# A nanobody at the helix and strand of an acylphosphatase

A lysine marked the binding site on the acylphosphatase of Spirabiliibacterium. Set near the end of a helix, it offered a nanobody both a positive charge and a hydrocarbon stem to lean against. All structures and outcomes described here came from model predictions, and none from experiment.

Target sequence: MTLTTQFTVFGRVQGVGFRYFTWQKAMQLGLLGTVRNLSDGSVLIIARGTQTQLDTLSQWLKAGGPRSARIDTLQEHPFTGEFPFQTFKIT

Starting nanobody: QVQLQESGGGLVQAGGSLRLSCAASGTTLKIEIMGWYRQAPGKEREFVATISYSLIEYYADSVKGRFTISRDNAKNTVYLQMNSLKPEDTAVYYCAVLILINPRLRIYKMYWGQGTQVTVSS

Predicted complex (target, then binder):
């Protein structure tokens, strides 16, 4: 069963390689979707895959994500919008 | 409001042991994940170990077999037993905790301590 989850990450998360390492992690897991910087300083991740794949990404973020970042707040919930991604990419 | 107090750092000779403690206060909410991170001078912060409320442990490869994380859920306290210490373990060790602060919106907030110095001499 394929699920789609949105993660919004706040903290020192822009300009520190966060999107690159998230992309790398997502590719290792086999997830589809995207990661991008938002204008409020947060990073948005929309990821689609199995529950196990999404749980692994969630636990990685909850353990702090990339070493170069400092995550202060994480929000995660189901995503119901348009999903035009055939791979995982930085946008 | 949420406060983290680390203790147990200090100077130790290579091969020695230290036990770090971190008590979380200022919340009645369940602490989902408690953990330890470290930062040596001039280097990026490094993940060391985490432990979940259900006592599932994760370790960085560099510390497996030498460090043991544990937690006391009644005291909101996490411990790091560090054995067989090496000079490369020298760093400021930071406690961190992750709390689900809004279950409805699924918002998790991470809180960081001020750090405690661990110095391992050769």
């Amino acid at each position: 069963m394929t699920l789609t989850t949105q993660f919004t990450v706040f903290g020192r998360v822009q300009g520190v390689g966060f999107r690159y390492f998230t992309w790398q992690k997502a590719m290792q897991l086999g997830l589809l979707g995207t990661v991008r910087n938002l204008s409020d300083g947060s990073v948005l991740i929309i990821a689609r895959g199995t529950q196990t794949q999404l749980d692994t990404l969630s636990q990685w973020l909850k353990a702090g994500g990339p070493r170069s970042a400092r995550i202060d707040t994480l929000q995660e919930h189901p995503f119901t919008g348009e999903f035009p991604f055939q791979t995982f990419k930085i946008t | 409001q949420v406060q983290l107090q680390e203790s147990g750092g200090g100077l130790v000779q290579a091969g020695g042991s230290l036990r770090l403690s971190c008590a979380a206060s200022g919340t009645t909410l369940k602490i989902e994940i408690m953990g330890w991170y470290r930062q040596a001078p001039g280097k990026e912060r490094e993940f060391v170990a985490t432990i979940s409320y259900s006592l599932i442990e994760y370790y960085a490869d560099s510390v497996k077999g030498r460090f043991t994380i544990s937690r006391d859920n009644a005291k909101n306290t996490v411990y790091l037993q560090m054995n067989s210490l090496k000079p490369e373990d020298t760093a400021v060790y930071y406690c961190a905790v992750l709390i689900l602060i809004n279950p409805r919106l699924r918002i998790y907030k991470m809180y960081w301590g001020q750090g405690t110095q661990v110095t391992v001499s050769s």

Residues are numbered sequentially along each chain, without an antibody numbering scheme. At the start, the binder's Ile33, Leu98 and Tyr108 gathered around that lysine, target Lys62, while its Tyr37 met target Ala63. The binder's CDR3 loop also formed backbone hydrogen bonds along a target strand, from Asp72 to Glu76. Each design was made from, and compared with, the best one so far, called the reference.

## CDR3 against Lys62 and Gln75

The swap p.Leu98Ile was predicted to impair binding. The binder's Leu98 had rested against target Lys62, but with isoleucine the complex could not be modelled with confidence. The two side chains are equally large and hydrophobic, so isoleucine's branch, closer to the backbone, may have been the difficulty.

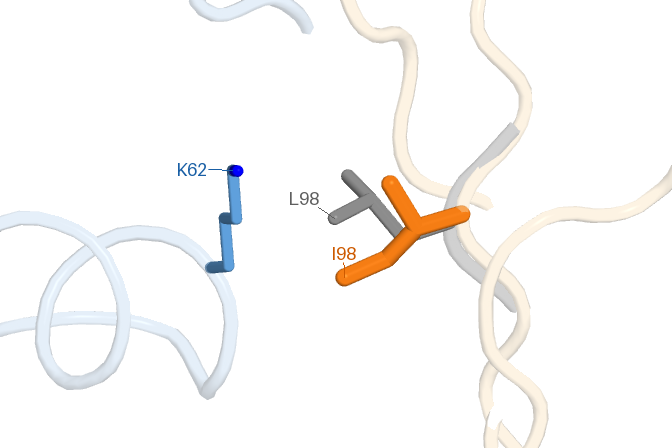
The swap p.Leu98Ile beside target Lys62, with the old side chain in gray, the new one in orange and the target in blue. Here and below, any dashes link polar atoms that lie close in one sampled model; the discussion ignores those that don't recur across predictions.

With p.Tyr108Trp, the design was expected to be a weaker binder. The binder's Tyr108 had touched target Lys62 and Glu76, and its backbone had paired with that of target Leu74. Tryptophan left the pose uncertain, perhaps because its double ring fitted poorly between helix and strand.

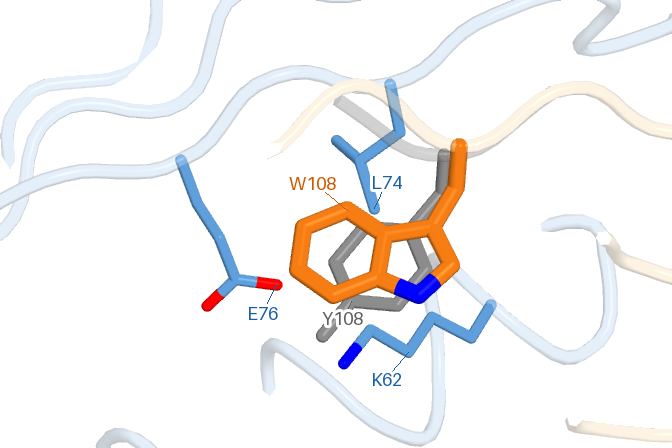
The swap p.Tyr108Trp with target Lys62, Leu74 and Glu76.

The swap p.Ile107Val was predicted to be neutral. Valine lay against target Gln75 as isoleucine had. Both branch at the beta carbon and suit an extended backbone, and isoleucine's extra carbon apparently added little. The starting design remained the reference.

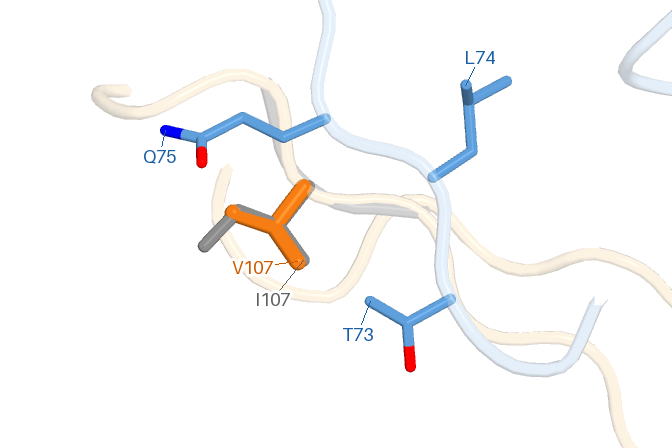
The swap p.Ile107Val opposite target Thr73, Leu74 and Gln75.

## The strand around Glu76

Under p.Arg106Tyr, the modelled interaction got much weaker. The binder's Arg106 had held target Glu76 through both a backbone hydrogen bond and a salt bridge. Tyrosine could in principle keep the backbone bond, but it had no charge to offer the glutamate, and no reliable pose emerged.

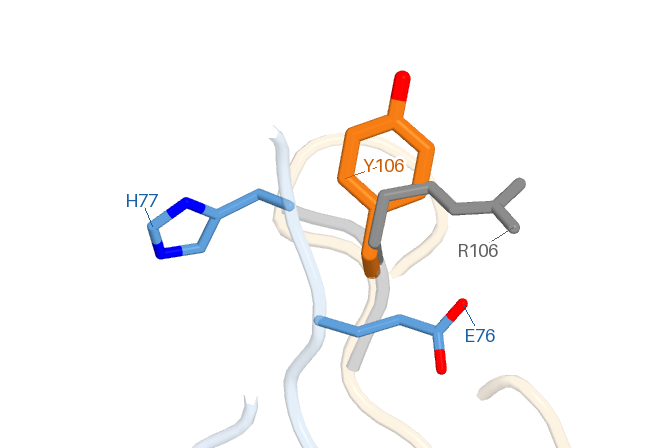
The swap p.Arg106Tyr near target Glu76 and His77.

The swap p.Arg106His was predicted to be strongly deleterious, and the binder's placement became uncertain. Histidine is shorter than arginine and mostly uncharged at neutral pH, which probably made it a poor partner for target Glu76.

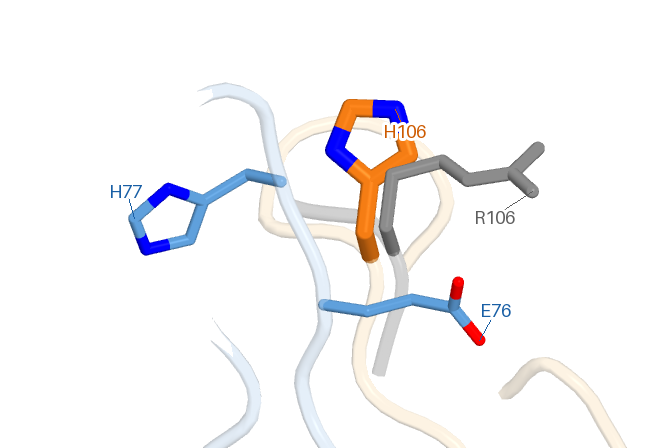
The swap p.Arg106His near target Glu76 and His77.

A design combining p.Ile107Met and p.Tyr108Arg was expected to be a far weaker binder. The old residues had covered target Gln75, Lys62 and Glu76, whereas the new pair gave no dependable arrangement. Methionine removed a beta branch, and arginine replaced a ring with a positive charge near Lys62. Either could have contributed.

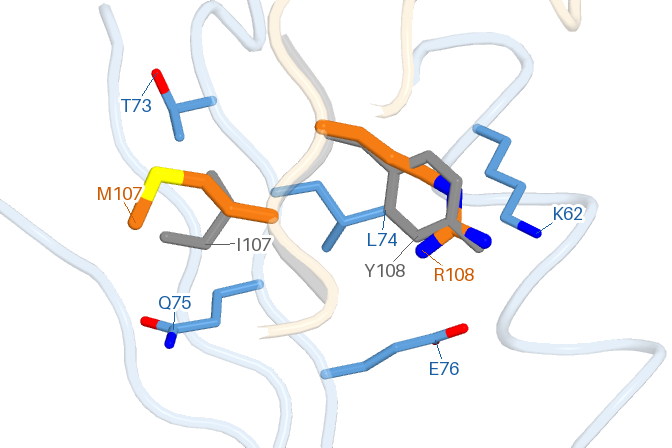
The swaps p.Ile107Met and p.Tyr108Arg with target Lys62 and the stretch from Thr73 to Glu76.

Together, p.Arg106His and p.Ile107Met were predicted to impair binding severely. The contacts with target Glu76 and Gln75 gave way to an unresolved pose. Histidine alone had already brought a large predicted loss, so this design showed only that methionine did not rescue it.

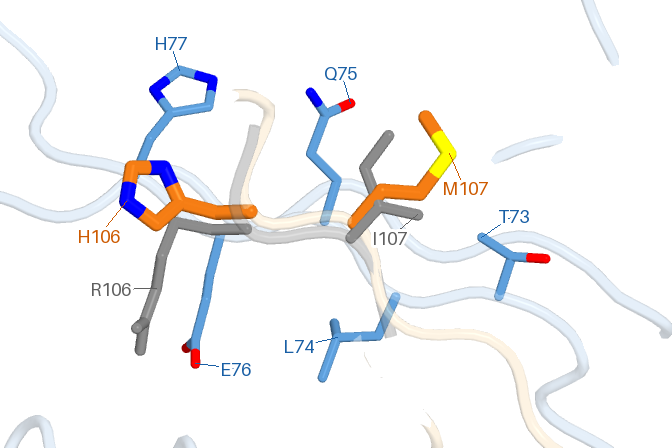
The swaps p.Arg106His and p.Ile107Met along the target strand from Thr73 to His77.

The pair p.Leu98Pro and p.Arg106Glu made the modelled interaction far weaker, with no trustworthy complex. Glutamate put a negative charge where arginine had paired with target Glu76. Proline, replacing the leucine that touched target Lys62, restricted the backbone and removed an amide hydrogen. Both changes were plausible causes.

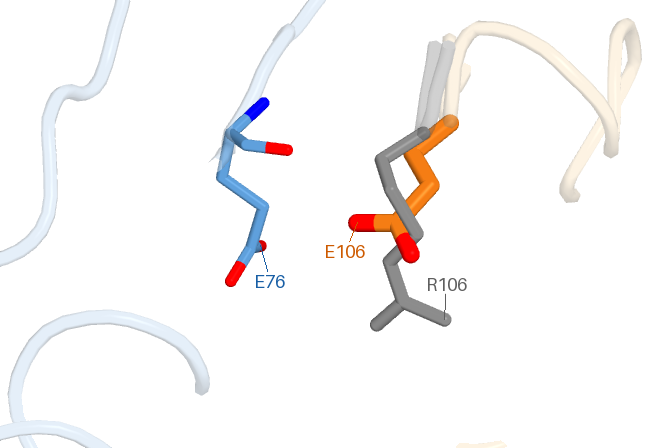
The swap p.Arg106Glu next to target Glu76.

On its own, p.Arg106Val was predicted to be highly deleterious. Valine favors strands, yet it could form no salt bridge with target Glu76, and the binder found no settled position. With tyrosine and histidine, this suggested that arginine's charge and reach mattered beyond its backbone bond.

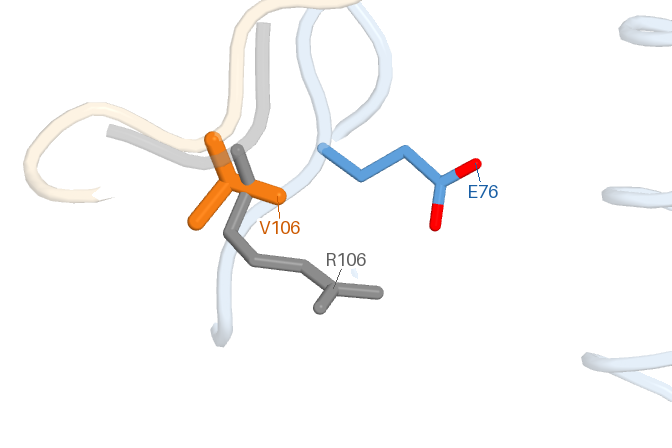
The swap p.Arg106Val next to target Glu76.

The design carrying p.Ile107Arg was expected to bind much more weakly. Where isoleucine had lain against target Gln75, arginine yielded no credible pose. Since valine had been tolerated, the position seemed to prefer a compact, branched, hydrophobic side chain to a long, charged one.

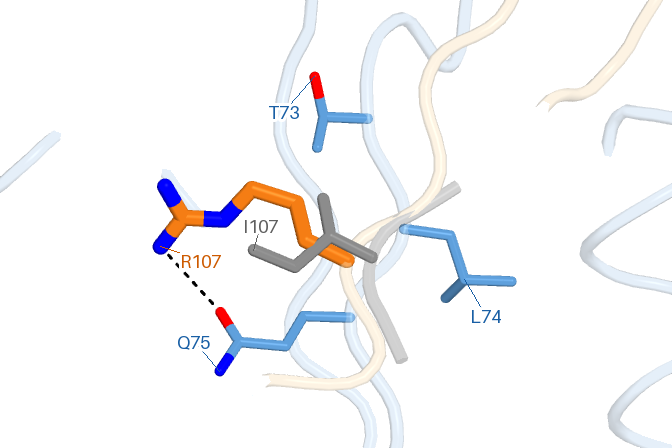
The swap p.Ile107Arg opposite target Thr73, Leu74 and Gln75.

Combining p.Arg106Gly with p.Ile107Tyr was predicted to impair binding. Glycine gave up the side chain that reached target Glu76, tyrosine brought a bulky ring to the position facing target Gln75, and the pose was again doubtful. The contacts did not explain why the loss was milder than in other designs lacking Arg106. The reference was still the starting sequence.

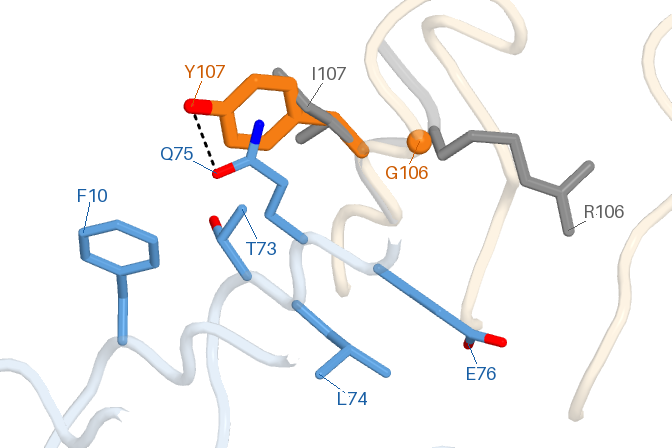
The swaps p.Arg106Gly and p.Ile107Tyr with target Phe10 and the stretch from Thr73 to Glu76.

## The helix face at Lys62 and Ala63

The swaps p.Ile33Val and p.Leu55Gly were together predicted to improve binding. In CDR1, the shorter valine only grazed target Lys62, while position 55 in CDR2 had no lasting target contact before or after. Elsewhere, the binder's Thr50 and Tyr58 came against target Ala63 as its Tyr37 lost that packing, and its Glu44 gained a salt bridge to target Arg12. The binder may have settled differently on the helix, though neither swap could be credited alone. This design became the reference.

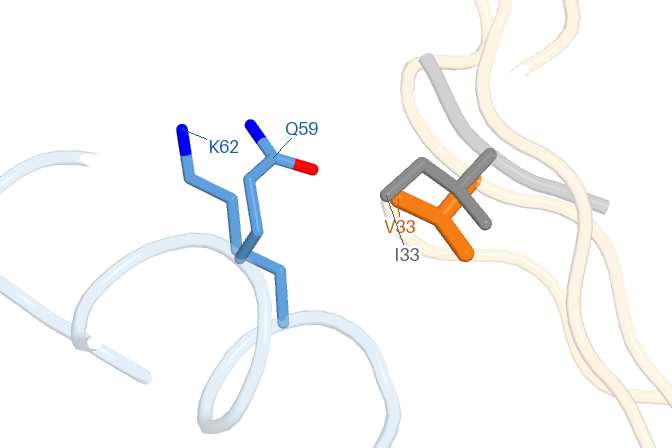
The swap p.Ile33Val near target Gln59 and Lys62.

With p.Leu98Asn and p.Leu105Thr, the modelled interaction got weaker. Asparagine still touched target Lys62 and added a hydrogen bond to its backbone, and threonine kept leucine's backbone bond to target Gln75. However, the binder's Glu44 lost its salt bridge to Arg12, and its Tyr58 left Ala63. The new bond evidently did not offset the other changes, and neither swap was kept.

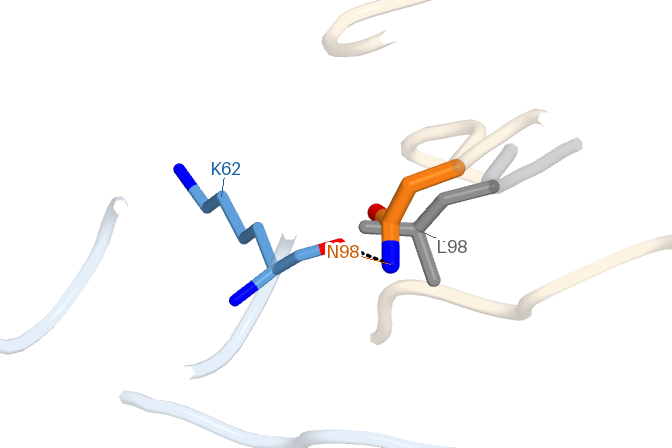
The swap p.Leu98Asn beside target Lys62.

A design with p.Leu29Phe and p.Thr50Ala was expected to be a stronger binder. Position 29 made no persistent target contact with either side chain, and alanine at 50 only brushed target Ala63, which threonine had pressed against. The binder's Arg45 also ceased to sit near target Arg70. Relief of that like-charge pairing may have helped, but it could not be traced to either swap. Both passed into the new reference.

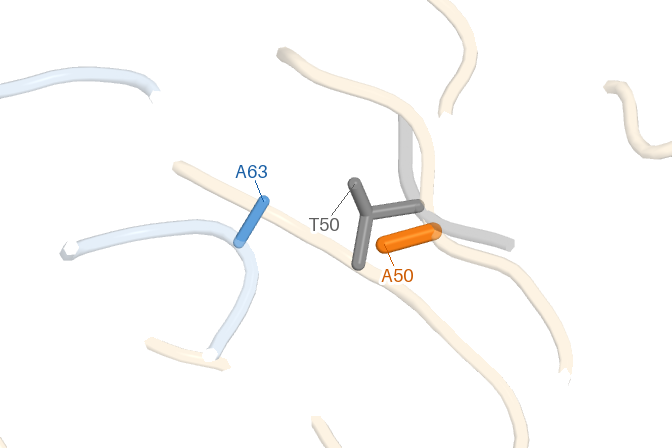
The swap p.Thr50Ala beside target Ala63.

The single swap p.Tyr58Phe was predicted to be beneficial. Tyrosine at this CDR2 position had rested on target Ala63, and phenylalanine reached target Gln59 as well. Without a hydroxyl, which is costly to bury unpaired, the ring may have lain more comfortably on the helix. This design became the reference.

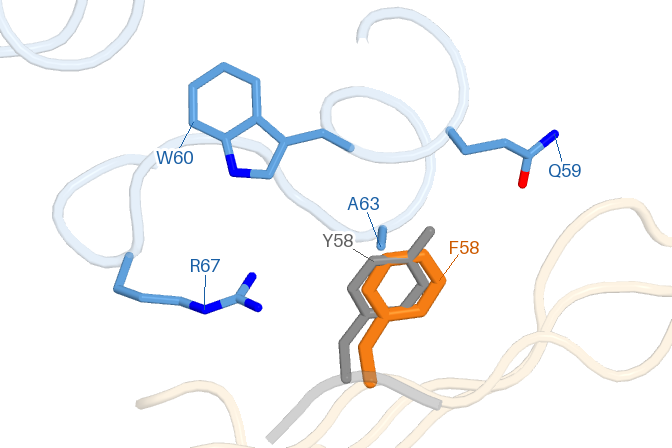
The swap p.Tyr58Phe among target Gln59, Trp60, Ala63 and Arg67.

## CDR1 and CDR3 in and around the site

Paired swaps p.Val33Pro and p.Tyr108Phe were predicted to impair binding greatly. In the reference, the binder's Val33 leaned on target Lys62, while its Tyr108 hydrogen-bonded to that lysine and touched Leu74 and Glu76 too. The altered binder could not be placed reliably. Phenylalanine lacked the hydroxyl for that bond and proline may have distorted CDR1, but their effects were not separated.

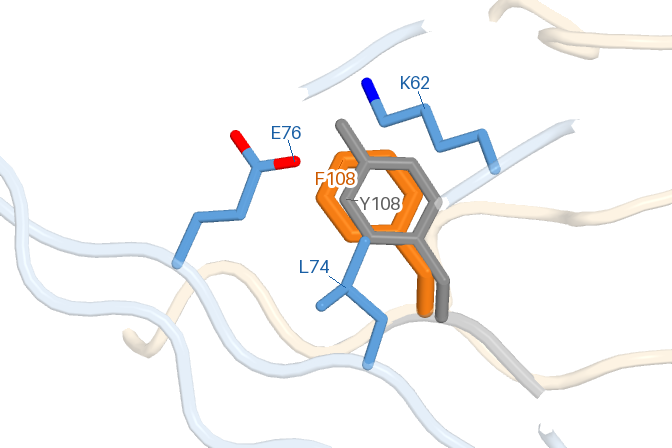
The swap p.Tyr108Phe with target Lys62, Leu74 and Glu76.

The modelled interaction got much weaker with p.Glu32Arg and p.Leu98Ser. The binder's Glu32 had formed a salt bridge with target Lys62, and both it and Leu98 had nestled against that residue. Arginine reversed the charge and serine removed most of the hydrophobic surface. Either might account for the lack of a convincing pose, and both were dropped.

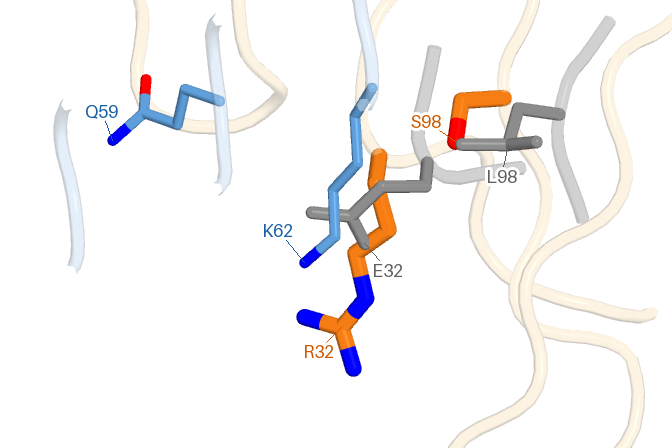
The swaps p.Glu32Arg and p.Leu98Ser near target Gln59 and Lys62.

The swap p.Leu100Arg was predicted to improve binding. Neither side chain at this CDR3 position made a sustained target contact, and the binder's Leu105 lost its backbone bond to target Gln75, so the contacts did not explain the gain. The swap was kept.

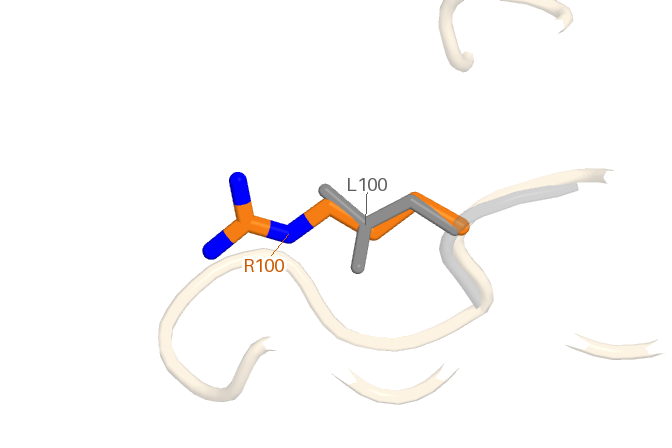
The swap p.Leu100Arg, with no target residue close enough to be drawn.

## The whole interface

That design was the best overall. It carried p.Leu29Phe, p.Ile33Val, p.Thr50Ala, p.Leu55Gly, p.Tyr58Phe and p.Leu100Arg, had a confidently modelled interface, and was expected to be a far stronger binder than the starting nanobody.

Final nanobody: QVQLQESGGGLVQAGGSLRLSCAASGTTFKIEVMGWYRQAPGKEREFVAAISYSGIEFYADSVKGRFTISRDNAKNTVYLQMNSLKPEDTAVYYCAVLIRINPRLRIYKMYWGQGTQVTVSS

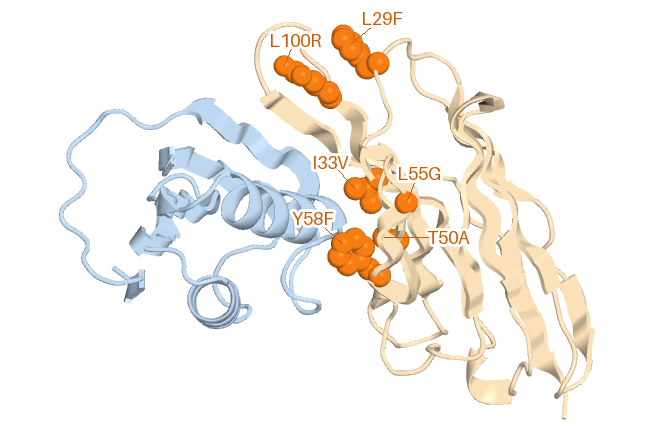
The whole final complex, with the target in pale blue, the binder in pale orange and the side chains that differ from the start as orange spheres.

Along the target strand, the predictions favored backbone pairing of the binder's Arg106, Tyr108 and Met110 with Glu76, Leu74 and Asp72, respectively. They preferred a long, positive side chain at 106 for Glu76, isoleucine or valine at 107 against Gln75, and tyrosine at 108 between strand and helix.

On the helix, they favored surrounding target Lys62 with the binder's negative Glu32 and hydrophobic Val33 and Leu98, and covering Ala63 with phenylalanine at 58. The evidence at 32 and 33 came only from paired swaps. The binder's framework residues Phe47 and Trp112 also lay against target Arg67 and Arg70, though neither was varied.

The predictions argued against replacing Arg106, and against isoleucine at 98, arginine at 107 or tryptophan at 108. Prolines at 33 or 98 and charge reversals opposite Lys62 or Glu76 also looked unwise, although each was tried only alongside another swap. The favored binder kept its CDR3 side chains on the strand, and its predicted gains came from changes facing the helix or outside direct contact.